The target is a TfoX/Sxy family protein from Alphaproteobacteria.

Target sequence: MTRIRDLLNLGPVMENRLAEVDITTAEQLARVGVVEAYARLKFAFGAAITLNALYAMEAAIEGLDWRELPDERKRELREAASATSLAGATTARSEPKA

Starting nanobody, numbered sequentially along the chain: QVQLVESGGGSVQAGGSLRLSCVASGDTSSISFMGWFRQAPGKEREGVAALNTRSGKTYYADSVKGRFTVSLDNAKNTVYLQMNSLKPEDTALYYCAALAIYPDSLGGLISSHYWGQGTQVTVSA

Modelled complex:
Amino acid sequence: MTRIRDLLNLGPVMENRLAEVDITTAEQLARVGVVEAYARLKFAFGAAITLNALYAMEAAIEGLDWRELPDERKRELREAASATSLAGATTARSEPKA
Amino acid sequence: QVQLVESGGGSVQAGGSLRLSCVASGDTSSISFMGWFRQAPGKEREGVAALNTRSGKTYYADSVKGRFTVSLDNAKNTVYLQMNSLKPEDTALYYCAALAIYPDSLGGLISSHYWGQGTQVTVSA
Repeated sequence: MTRIRDLLNLGPVMENRLAEVDITTAEQLARVGVVEAYARLKFAFGAAITLNALYAMEAAIEGLDWRELPDERKRELREAASATSLAGATTARSEPKA
Repeated sequence: QVQLVESGGGSVQAGGSLRLSCVASGDTSSISFMGWFRQAPGKEREGVAALNTRSGKTYYADSVKGRFTVSLDNAKNTVYLQMNSLKPEDTALYYCAALAIYPDSLGGLISSHYWGQGTQVTVSA
């Protein structure tokens, strides 16, 4: 099992935050998916979590430095995260997240 | 399923205090965070305070830090928001929210977010 802090782009702070939302290994992060992980983190920690965290997690799963993540991939991630948060299924509106 | 019911909203003068309550019912055993969000007219909904139900750790927006306190009564499945030193800028519809994470064979792949109907807080100058 790969610790979150051993991934590129992610360190002990992000490891502790992800653990609070039940994501403790790189394998779990990949299975949960970075868009859902971001949604959990944003719920728990609010403004401390920015879109850079979303990009860093995706790049980490792919083995890339987050600065090397293509702009189109960043756009796709922003749109996926927005759809989760804006559609009243902003995880937020008493609607199931399935 | 989880249901959340807020209460305790109302009108108060600046400098005053209010205490919001939120009772959770239903399948509450998987709730890992509870907290409060607010939305003022013409603004985006923003997180106000959150509490990790297992560790008891709390997190606050900078704009309310030192004035608001979130707490949990596990026996009653009730989260509270104590709001002190209220300002007109705190006027908003306040929502209770819960994050449930279901431990299953998929390693916590399933989560749900629940929201109450909201309770209005109005702070006059």

Every structure here is modeled, and every effect on binding is a prediction rather than a measurement.

## S112F

What does S112F do in the binder's CDR3, where the serine has no stable contact with the target? The variant ranks worse than the starting design, which remains the incumbent. Phenylalanine finds no partner either, the pose moves, and binder I101 loses target V21. The added bulk may disturb how the loop sits.

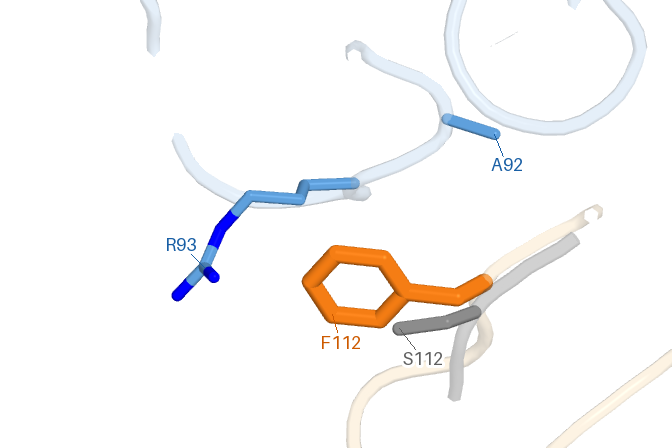
S112F near target A92 and R93, with the old side chain in gray, the new one in orange and target residues in blue. Each close-up shows one of several predicted models, with close polar atoms joined by dashes; the text follows the consensus of the predictions, so the two can differ.

## L109I

Does shape matter at CDR3's L109, which rests against target V32? With L109I, predicted binding is essentially unchanged, and the incumbent stays. Isoleucine leans on target R31 instead, while binder S111 gains a hydrogen bond to target R40. The rearrangement seems to be an even trade.

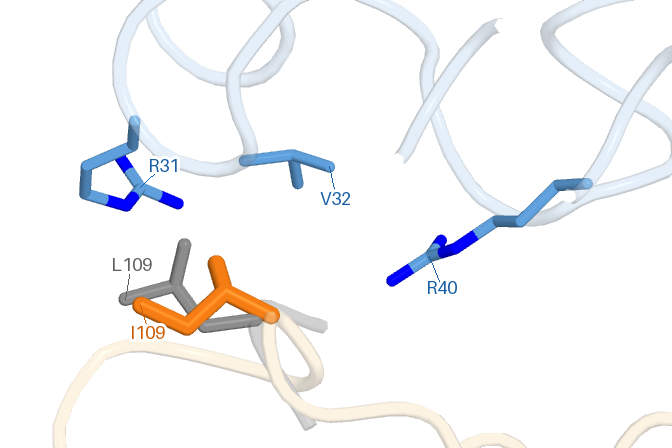
L109I with target R31, V32 and R40.

## H113V

What happens when H113V replaces a CDR3 histidine lying against target F43? The variant is predicted to bind better and becomes the incumbent. Valine keeps the F43 contact and adds target G88 and A89. A compact, nonpolar side chain probably suits this hydrophobic spot better than a polar ring.

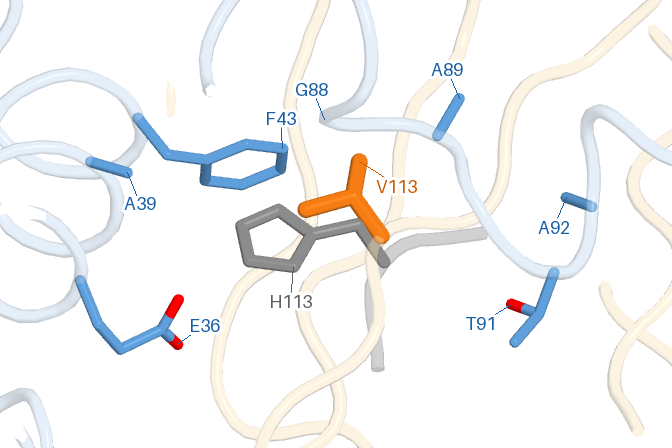
H113V among target residues including F43, G88 and A89.

## Y114H

Next door, binder Y114 has no lasting target contact, so does Y114H register? The variant ranks about level with the incumbent and is not kept. Histidine also leaves the target alone, consistent with an exchange of rings outside the interface.

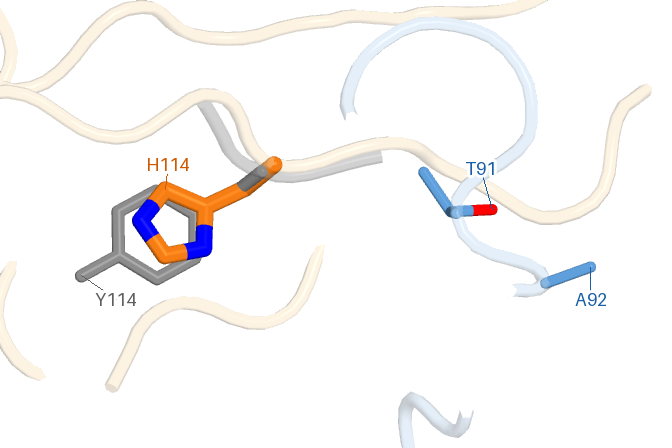
Y114H near target T91 and A92.

## Y59K

CDR2's Y59 hydrogen-bonds to target E20 and lies against target F45. How does Y59K compare? Predicted binding is far weaker, and the mutation is dropped. The model cannot place this variant reliably, so its contacts are unknown. Lysine could in principle pair with glutamate, but it lacks the ring that likely lets tyrosine serve both neighbors.

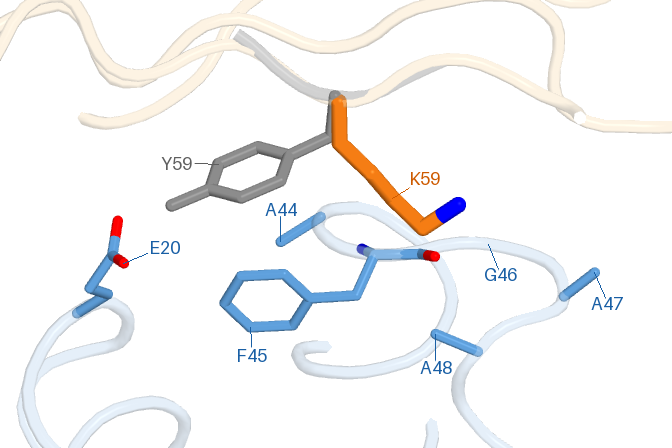
Y59K, overlaid on the earlier design's pose, near target E20, A44 and F45.

## I101R + Y114L

What comes of I101R + Y114L, when CDR3's I101 nestles against target V21, D22 and R40 and Y114 has no regular partner? The calculation disfavors the pair, so the incumbent stands. In a shifted pose, arginine only grazes target R31, V32 and E36, and leucine brushes A89. Binder F33 trades target E20 and A44 for R40, among other rearrangements. Losing the isoleucine's packing is a plausible cause, though the mutations cannot be separated.

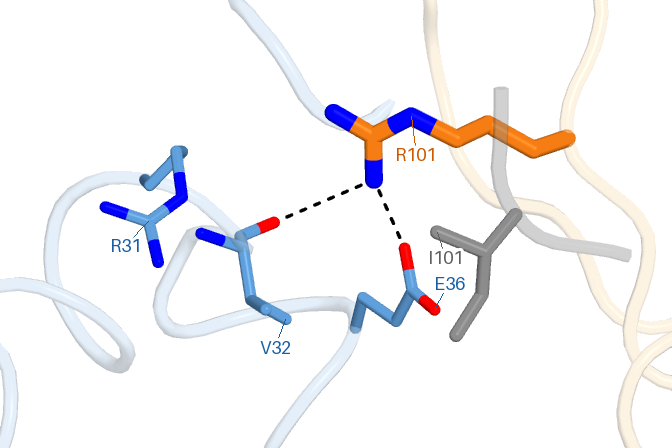
I101R with target R31, V32 and E36.

## R54Y

In CDR2, R54 forms a salt bridge with target D22 and a hydrogen bond to the backbone of E20. What is the effect of R54Y? It ranks worse and is set aside. Tyrosine holds neither interaction, suggesting that this acidic patch prefers a long, positively charged partner.

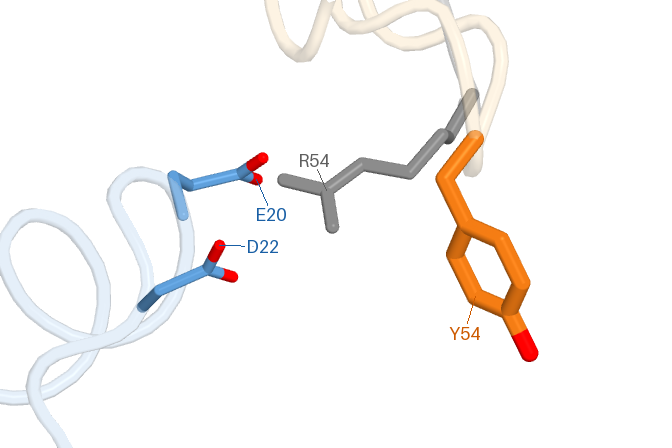
R54Y with target E20 and D22.

## I101R + S111W

How does I101R + S111W fare, replacing both the isoleucine against target V21, D22 and R40 and the CDR3 serine that hydrogen-bonds to target E36? It is inferior by the score and is not carried forward.

Arginine forms a salt bridge with E36 but sits near the like charge of R40, while tryptophan spreads over target V35, E36, A39 and T84. The pose changes, and binder F33 and N52 both lose target E20. The new contacts apparently fail to repay those lost, although neither mutation can be blamed alone.

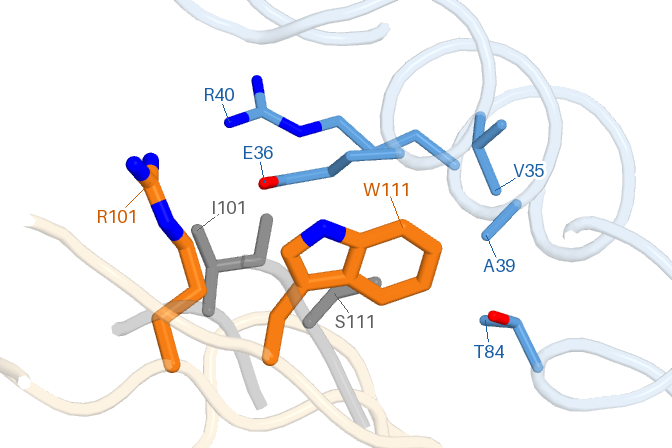
S111W + I101R with target V35, E36, A39, R40 and T84.

## L109Q

In the incumbent, L109 only skims target D22, Q28, V32 and R40. What does the polar mutation L109Q change? The calculation has no real preference, and leucine stays. Glutamine fits against D22 and R40, hydrogen-bonding to the former's backbone and to the latter. These bonds may only offset the cost of taking polar groups out of water.

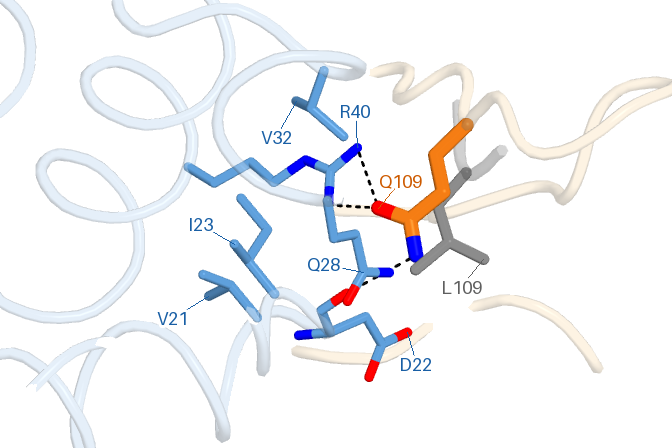
L109Q among target residues including D22 and R40.

## G35R

Binder G35, in CDR1, makes no consistent target contact. What follows from G35R? The variant ranks far worse and is discarded, and no dependable pose emerges. Glycine sits between F33 and F37, which both touch target F43 in the starting design, so arginine may crowd that surface.

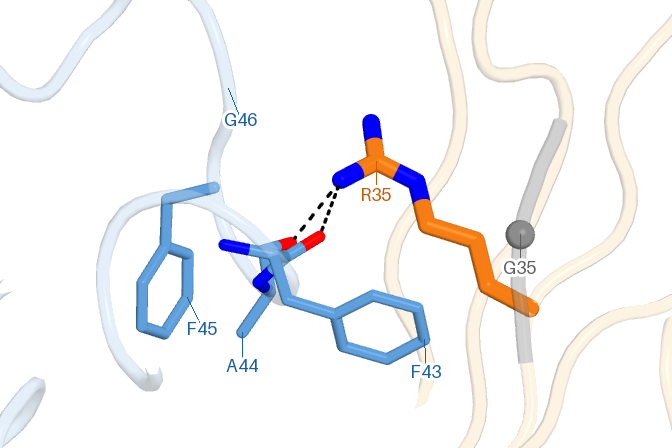
G35R near target F43, A44, F45 and G46.

## S55T + S111G

What about S55T + S111G, given that CDR2's S55 lightly touches target E20 and S111 hydrogen-bonds to target E36? This variant is predicted to bind worse, leaving the incumbent in place. Threonine still just brushes E20, glycine bonds to E36 through its backbone, and binder I101 loses target V21. A more flexible CDR3 could be responsible, but the threonine's share is unknown.

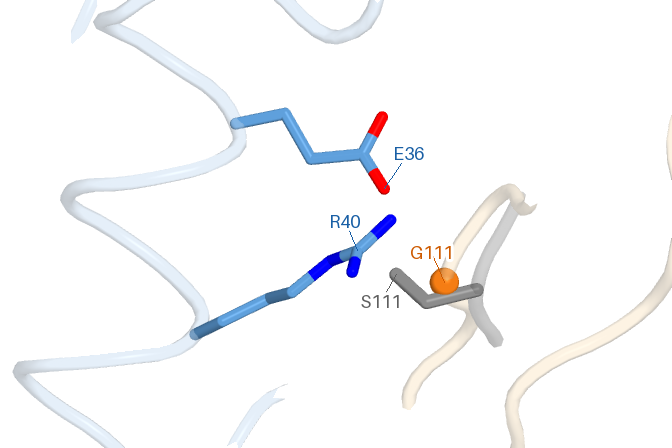
S111G with target E36 and R40.

## S111T

S111T adds just a methyl group to the serine that bonds to target E36. Does that matter? It ranks far worse and is not adopted. Threonine keeps the hydrogen bond and also presses against E36, but the pose moves: binder A50 loses target A44, and I101 loses target V21. The branched side chain may preserve its local bond at the expense of the wider fit.

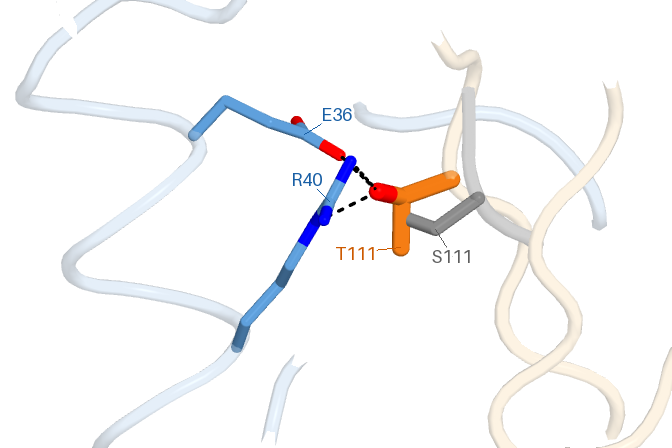
S111T with target E36 and R40.

## L109S + Y114W

What does L109S + Y114W do, with L109 only loosely near target D22, Q28, V32 and R40, and Y114 lacking a firm contact? The calculation favors the pair, which joins H113V in the new incumbent.

The pose adjusts, and serine hydrogen-bonds to target R40 through both backbone and side chain, while tryptophan has no stable target contact. Serine's grip is a tempting explanation, but glutamine also bonded to R40 without a gain. Small size might matter, or tryptophan might act indirectly; neither mutation was tested alone.

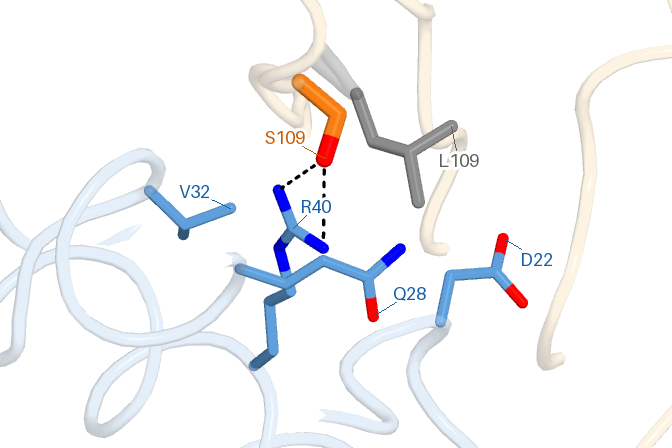
L109S with target D22, Q28, V32 and R40.

## R54Y + L99I

Binder R54 pairs with target D22, and CDR3's L99 lies against target R40 and F43. Where does R54Y + L99I land? Its predicted binding is much weaker, so the incumbent holds. No trustworthy pose is available to inspect. R54Y was already disfavored in an earlier background, and isoleucine's branching may add a poor fit beside F43, but that is conjecture.

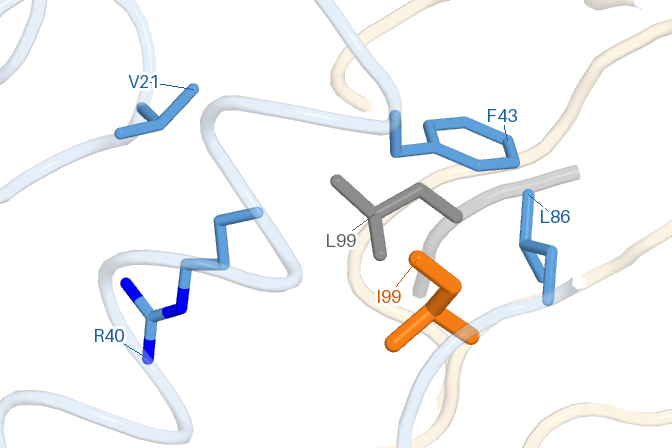
L99I near target V21, R40, F43 and L86.

## I101V

How does I101V, which trims one carbon from the side chain touching target V21, D22 and R40, affect the design? The variant is inferior by the score, and isoleucine stays. Valine retains only D22, so it seems too short to span this site.

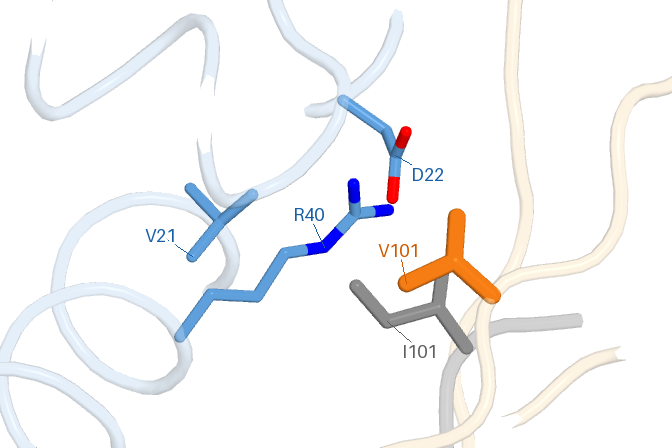
I101V with target V21, D22 and R40.

## G108P

CDR3's G108 now makes only glancing contact with target R31 and V32. What does the rigid ring of G108P bring? Predicted binding is about the same, and the mutation is not kept. Proline settles against both residues, and binder W115 gains target L86. The contacts do not explain why this extra packing brings no benefit.

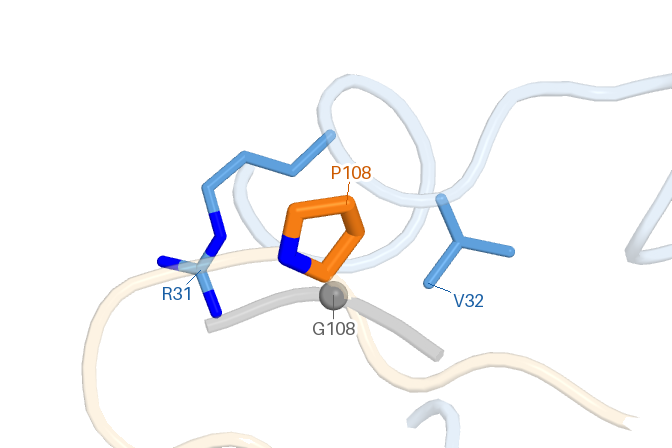
G108P with target R31 and V32.

## The resulting design

The best design carries L109S + H113V + Y114W. It ranks far better than the start, and its interface is predicted with confidence.

Final sequence: QVQLVESGGGSVQAGGSLRLSCVASGDTSSISFMGWFRQAPGKEREGVAALNTRSGKTYYADSVKGRFTVSLDNAKNTVYLQMNSLKPEDTALYYCAALAIYPDSLGGSISSVWWGQGTQVTVSA

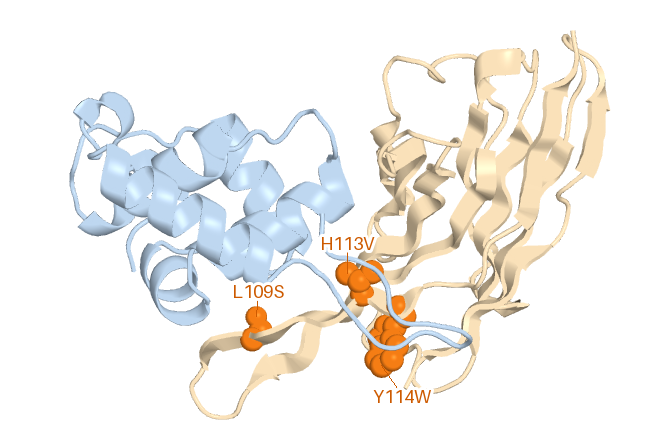
The final complex, with the target in pale blue, the binder in pale orange and side chains changed from the start as orange spheres.

## What this target wants

The predictions favor nonpolar cover for target F43, supplied by binder F33, F37, A97, L99 and V113. Valine is preferred to histidine at 113, the one gain traced to a single mutation. Nearby, binder A50 meets target A44, and Y59 links target F45 to E20. The acidic E20 and D22 suit hydrogen-bond donors and positive charge, provided by binder N52, Y59 and R54.

In CDR3, the calculations favor isoleucine at 101 to span target V21, D22 and R40; losing its V21 contact is a recurring feature of disfavored variants. Serine is preferred at 111, facing target E36. Serine at 109, bonding to target R40, is favored in combination with tryptophan at 114. Positions 108 and 109 otherwise look tolerant.

The predictions argue against arginine at binder position 35, phenylalanine at 112, even modest branching at 111, shortening I101, and giving up the ring of Y59 or the charge of R54. Extra contacts alone are a poor guide here: the favored designs add theirs while keeping hold of target E20, V21 and F43.